Nanobody mutations against a DUF3263 domain-containing protein

The target is a DUF3263 domain-containing protein from Actinomycetes, and the sequence used may be a single domain of it.

Target sequence: MTDRQILDLEALFWRTPGAKEDAIRGLGLDPVRYYQRLSQLLESETALSYNPVVVNRLRRIAGLDAVPRNVHLLDRLGVVPERP

The binder is a nanobody (VHH) of 125 residues, numbered sequentially rather than by an antibody scheme.

Starting design: QVQLVESGGGSVQAGGSLRLSCAASGNIDIRYFRGWFRQGPGKEREGVASIITPIDLTYYTDSVKGRFTISQDNAKNTIYLQMNSLKPEDTAMYFCAGDEEVTEGRLDESEYRYWGRGTQVTVSS

Backbone model:
Amino acid sequence: MTDRQILDLEALFWRTPGAKEDAIRGLGLDPVRYYQRLSQLLESETALSYNPVVVNRLRRIAGLDAVPRNVHLLDRLGVVPERP
Amino acid sequence: QVQLVESGGGSVQAGGSLRLSCAASGNIDIRYFRGWFRQGPGKEREGVASIITPIDLTYYTDSVKGRFTISQDNAKNTIYLQMNSLKPEDTAMYFCAGDEEVTEGRLDESEYRYWGRGTQVTVSS
């Protein structure tokens, strides 16, 4: 199970949160650990290089753009909103 | 416009093998959630196998586990169904299906919007 698989899963369009959770578990991942690792990946230049569209989108949702933020990343990703 | 095109069907003796292909064409998002379905004579259509391609997550109906393998070539927007140890009860029209969204109902035909025209597989005893 690699960081690329996490980023590839984030690039998919999920009809429901349940469908996404089923896929996370289907890959042998725990959802809590999945989102913990995802939060680390959003700060990674390697992850940005791999899929800049997904990483930049998730950074904006999590408030990790160029403007400094005091919001804890895990808290934002742990409360996963549906996309607009 | 979305088009799914199956190929590789034919006639084979029991115990034989066939490999089906399904190419997706057009600039479409269905490349990620794809599946194979089949309809035998006088039967309802049933799910056979499905794949979420970028993460390589696969599902199979029980009757084909260990005999059939779904796989992908993302560069060609093509999925495959390798069918080994074929039995007469595998005789059916095989359909490729796809959808823009990934759902929980991975072998439920109602969850797939786009369908190919089918390719016939006939297994004689």

The site on the target combines helical residues, including D8, L9, A19, D22, A23 and L27, with a loop running from L12 to R15. At the start, the nanobody's CDR1 touches target L12, CDR2 lies mostly against the helices, and CDR3 follows the loop and reaches target A19. All structures and binding effects described here come from computation, not from laboratory measurement. Each round mutates the running best and is compared with it.

1. What do T103M and E111W, both in CDR3, do to the starting design?

Prediction: The nanobody binds more weakly, and the starting design remains the running best. Binder T103 rests against target R15, while binder E111 forms a salt bridge with the same arginine. The model cannot place the mutant reliably, so its contacts are unknown. Tryptophan cannot replace the negative charge and both new side chains are bulkier, but either mutation could be responsible.

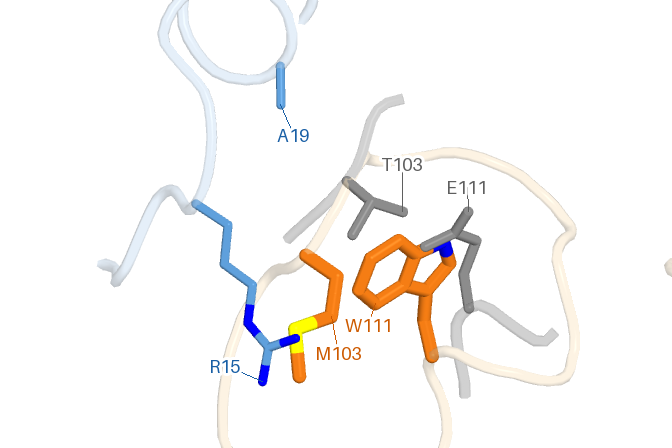
T103M and E111W are shown near target R15 and A19, with old side chains in gray, new ones in orange and target residues in blue. Each close-up shows one of several predicted models, with close polar atoms joined by dashes; only those that persist from model to model count as bonds in the text.

2. What happens with T103S and E104S in CDR3?

Prediction: The pair improves binding and is carried forward. Binder S103 keeps threonine's contact with target R15. Binder E104 hydrogen-bonds to target T16 and touches G18 and A19, but sits near the like-charged D22. S104 instead hydrogen-bonds to D22 and the backbone of A19, and binder E111 gains a backbone hydrogen bond with R15. Smaller side chains may let CDR3 settle more comfortably, though neither serine can be credited alone.

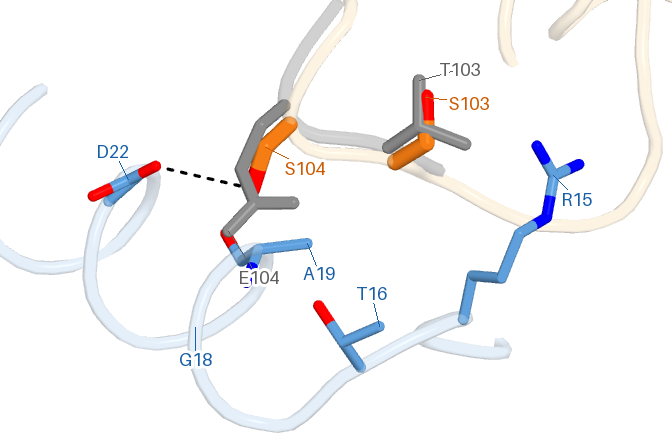
T103S and E104S are shown with target R15, T16, G18, A19 and D22.

3. How does S104L in CDR3 fare?

Prediction: Binding is about the same, so serine stays. Leucine gives up the hydrogen bonds to target A19 and D22 and simply leans on both residues. Meanwhile, binder R106 forms a salt bridge with D22 and a hydrogen bond to the A19 backbone, and binder E101 reaches target F13. These gains may offset the loss.

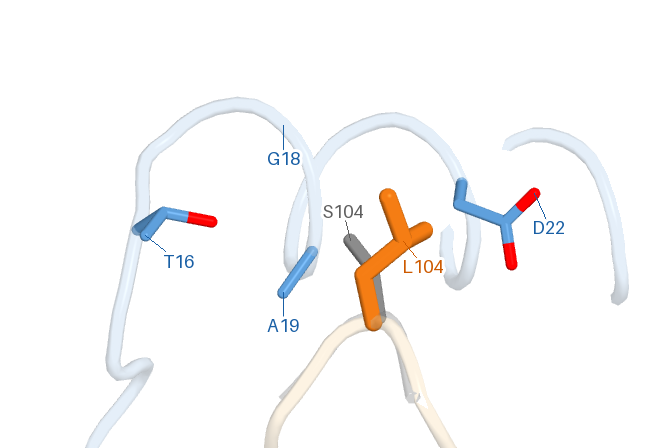
S104L is shown beside target T16, G18, A19 and D22.

4. What is the effect of I55V in CDR2?

Prediction: Binding is essentially unchanged, and isoleucine is kept. Binder I55 touches target D8, L9 and L27, while valine, one carbon shorter, reaches only D8 and L9. Binder P54 shifts from target L12 to D8, and binder I52 loses contact with target W14. A smaller branched hydrophobic residue appears sufficient here.

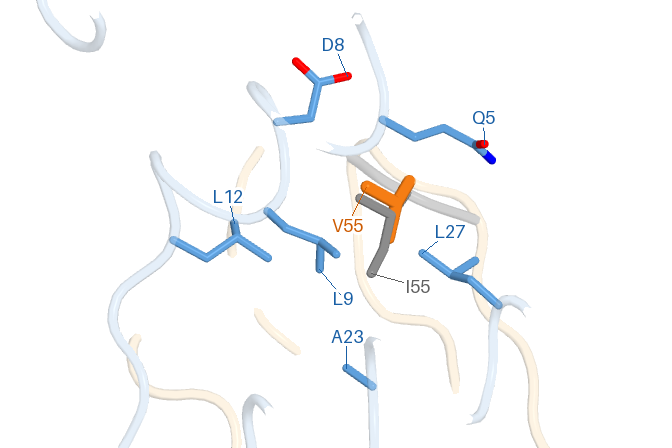
I55V is shown among target Q5, D8, L9, L12, A23 and L27.

5. What follows from R31M in CDR1?

Prediction: The score does not appreciably move, and the running best stands. Neither arginine nor methionine at binder position 31 keeps a steady contact with the target, which probably explains why removing the charge matters so little.

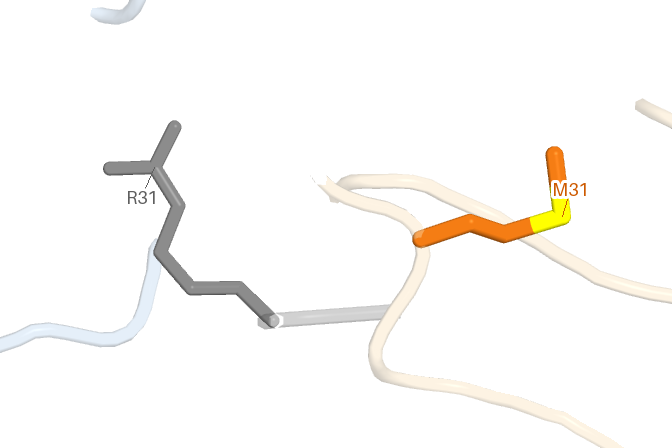
R31M is shown with the old binder laid onto the new pose and no target residue close enough to be drawn.

6. What does Y32G in CDR1 do?

Prediction: The mutant binds more tightly and becomes the running best. Binder Y32 touches target L12 in the starting design but has no steady contact by this stage, and glycine only grazes L12. In CDR2, binder P54 moves from L12 to target D8, while binder I55 gains L12. Removing the ring may give CDR2 room to seat itself, an indirect benefit since glycine has no side chain to offer.

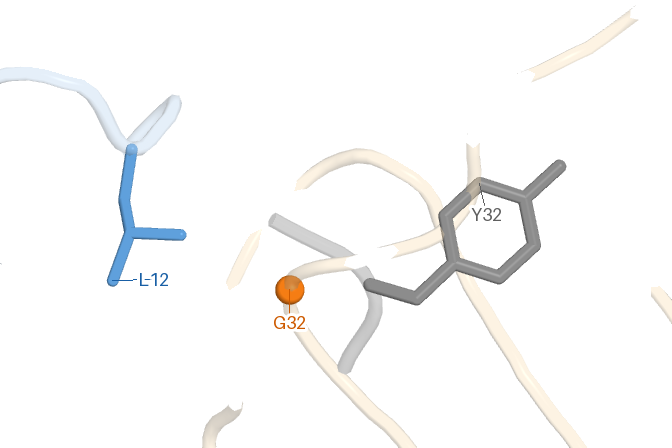
Y32G is shown next to target L12.

7. How does S104E, restoring the original CDR3 residue, compare?

Prediction: Binding stays about level, and S104 is retained. Serine's hydrogen bond to target D22 disappears, and glutamate lies against target G18 and A19 with its charge near D22. Repulsion might be expected, yet no clear cost appears. Position 104 seems tolerant, which cautions against attributing the gain in round 2 to E104S alone.

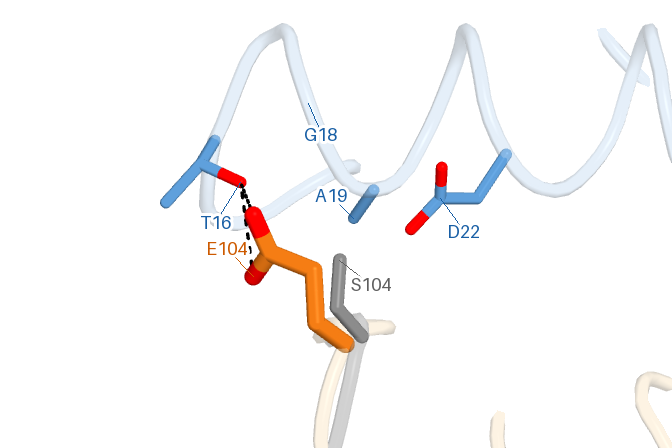
S104E is shown with target T16, G18, A19 and D22.

8. What comes of combining P54K in CDR2 with S104E in CDR3?

Prediction: The combination impairs binding and is set aside. Binder P54 rests against target D8, whereas lysine touches L12 and forms no salt bridge with D8. Binder E104 again trades the hydrogen bond to target D22 for contact with G18 and A19. Since S104E alone makes little difference, P54K is the likelier cause.

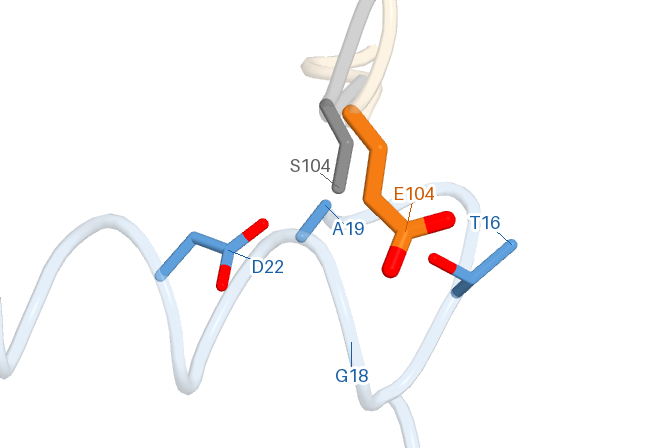
The S104E mutation of this pair is shown near target T16, G18, A19 and D22.

9. What about I55S in CDR2 together with V102D in CDR3?

Prediction: Binding is far weaker, and neither mutation is kept. Binder I55 covers target D8, L9 and L12. Binder V102 lies against target W14, and its backbone hydrogen-bonds to the backbones of F13 and R15. The mutant has no dependable modelled position on the target. Both mutations put polar groups where hydrophobic side chains meet the target, a plausible cause, but their shares cannot be separated.

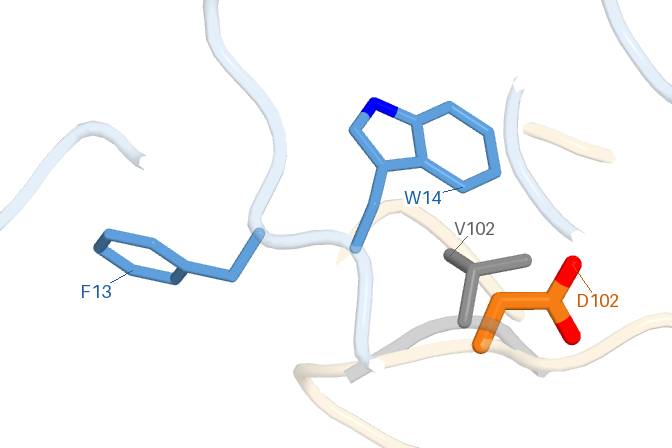
The V102D mutation of this pair is shown beside target F13 and W14.

10. How do G32L in CDR1 and S103D in CDR3 perform?

Prediction: This design is far inferior by the score and is dropped. Binder L32 finds no steady contact, although its neighbor R31 now touches target A11 and L12 and hydrogen-bonds to the A11 backbone. Binder D103 keeps serine's contact with target R15 and adds a salt bridge, while binder S104 loses its hydrogen bond to D22. The contacts do not readily explain so large a fall. Renewed bulk at 32 may contribute, as may another acid near R15.

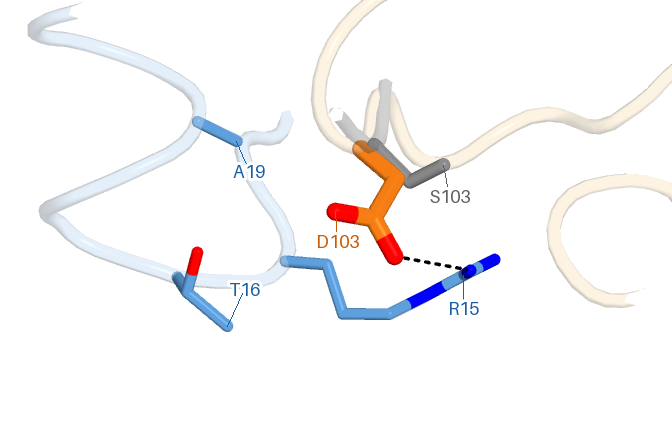
The S103D mutation of this pair is shown with target R15, T16 and A19.

11. What results from L57N in CDR2 and E111D in CDR3?

Prediction: The nanobody binds more weakly, leaving the running best unchanged. Binder L57 spreads over target A23, G26 and L27, a nonpolar stretch of helix. Asparagine keeps L27 and hydrogen-bonds to the A23 backbone, but loses G26. The shorter D111 retains the salt bridge to target R15 without the backbone hydrogen bond. Reduced hydrophobic cover, shorter reach or both could account for the loss.

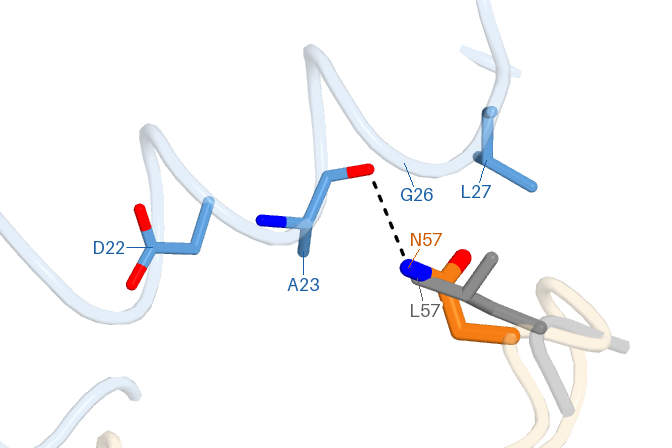
The L57N mutation of this pair is shown against target D22, A23, G26 and L27.

12. What do I52M in CDR2 and E101K in CDR3 bring?

Prediction: They severely impair binding and are discarded. Binder I52 lightly brushes target L12, W14 and A23, while binder E101 lies along R15 and forms a salt bridge with it. No trustworthy arrangement emerges for the mutant complex. Lysine would turn attraction to R15 into repulsion, though a poor fit of methionine cannot be excluded.

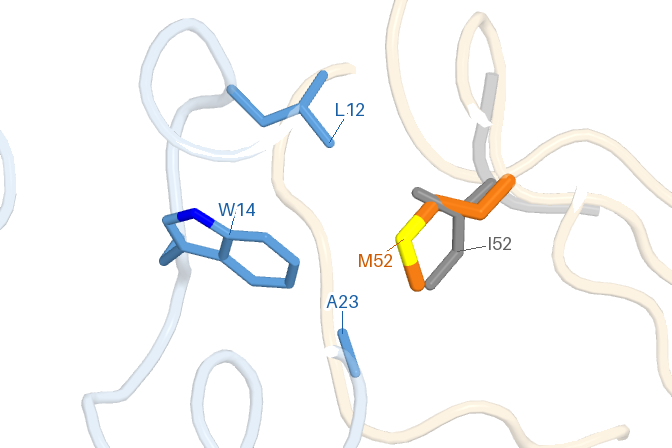
The I52M mutation of this pair is shown near target L12, W14 and A23.

13. What does P54K in CDR2 do by itself?

Prediction: Binding is weaker, so proline stays. Lysine keeps proline's contact with target D8 and adds L12, but again makes no salt bridge. The contacts alone do not explain the loss. Proline restricts the backbone and may hold CDR2 in a suitable shape, a reading that also fits round 8.

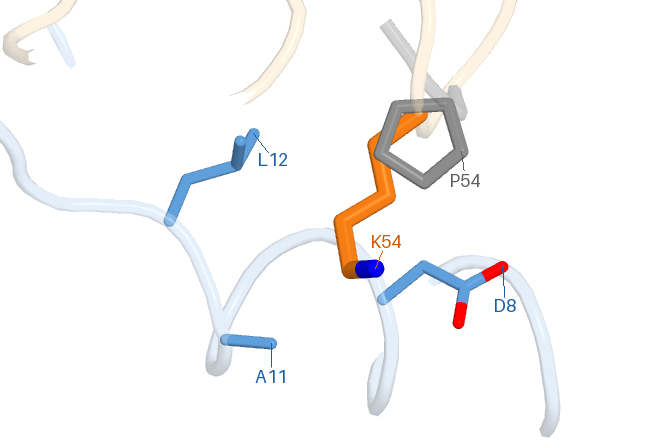
P54K is shown with target D8, A11 and L12.

14. How do I55T in CDR2 and S103T in CDR3 compare?

Prediction: The pair is inferior by the score and is not adopted. Binder T55 touches target D8 and L9 but loses L12. Binder T103 meets target R15 as serine does, while binder D99 loses its salt bridge to R15. Threonine is about the size of the tolerated valine at 55, so its polarity may matter, but the extra methyl group at 103 could also be responsible.

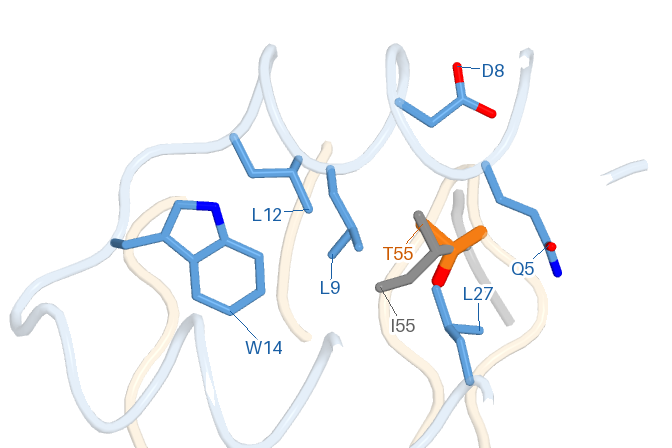
The I55T mutation of this pair is shown among target Q5, D8, L9, L12, W14 and L27.

15. What happens with E101L and R106K in CDR3?

Prediction: The nanobody binds more tightly, and both mutations enter the running best. Binder E101 touches and forms a salt bridge with target R15, whereas leucine contacts F13, W14, R15 and the loop residue R83. Binder R106 only skims target D22 and A23, and lysine has no steady contact. Binder D99 also loses its salt bridge to R15. Hydrophobic contact with the aromatic rings and arginine stems plausibly outweighs the lost charge pairs, although E101L is not tested alone.

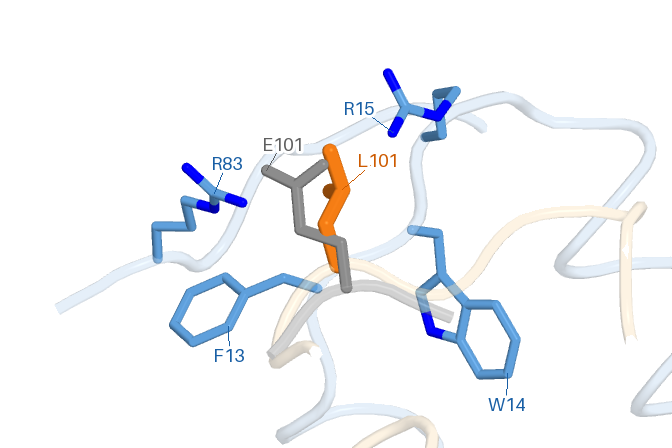
The E101L mutation of this pair is shown with target F13, W14, R15 and R83.

16. What is the effect of L101Y and S103D in CDR3?

Prediction: They impair binding, and the running best holds. Binder Y101 keeps target F13, R15 and R83 but loses W14. Binder D103 adds a salt bridge to R15 and D99 regains one, while E111 loses its own. The acids may be competing for one arginine, or tyrosine may fit less well than leucine. Both designs containing S103D fare worse, but each carries a second mutation.

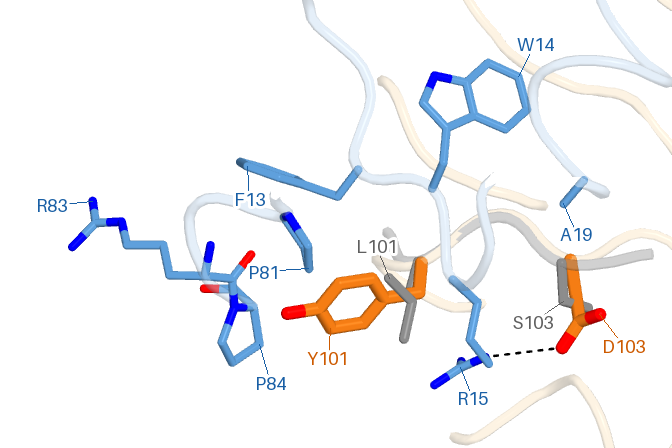
L101Y and S103D are shown with target F13, W14, R15, A19 and R83.

The best design overall is the one from round 15, carrying Y32G, E101L, T103S, E104S and R106K. It is predicted to bind far more tightly than the starting design, and its interface is modelled with confidence.

Final design: QVQLVESGGGSVQAGGSLRLSCAASGNIDIRGFRGWFRQGPGKEREGVASIITPIDLTYYTDSVKGRFTISQDNAKNTIYLQMNSLKPEDTAMYFCAGDELVSSGKLDESEYRYWGRGTQVTVSS

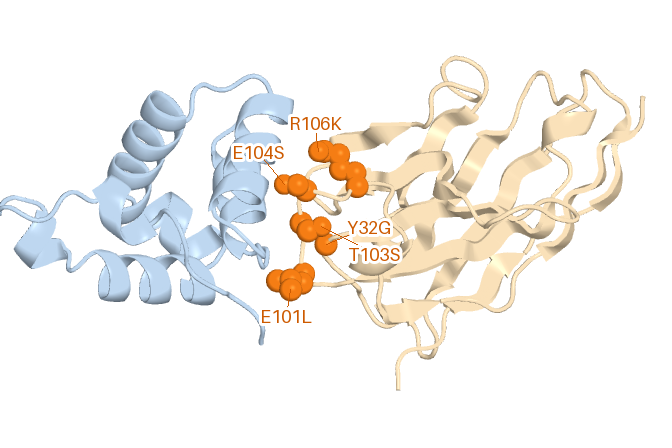
The whole final complex is shown with the target in pale blue, the binder in pale orange and the side chains that differ from the start as orange spheres.

What does this target want from a binder? The predictions favor two largely hydrophobic contact areas. In CDR2, they favor proline at 54 against target D8, isoleucine or valine at 55 by target L9, and leucine at 57 over target A23, G26 and L27. In CDR3, the best design sets L101 against target F13, W14, R15 and R83, while V102 touches W14 and pairs with the loop's backbone. A small serine at binder 103 lies against target R15, binder E111 forms a salt bridge with R15, and binder D99 now pairs with target R83, despite the like-charged binder R113 nearby. Glycine is favored at binder 32, while positions 31 and 104 tolerate the substitutions tried.

The clearest thing to avoid is lysine at binder 54. On evidence from paired mutations only, the predictions also disfavor polar residues at 55, 57 and 102, lysine or tyrosine at 101, larger or acidic residues at 103, and replacing E111. Added salt bridges to target R15 do not by themselves ensure tighter predicted binding.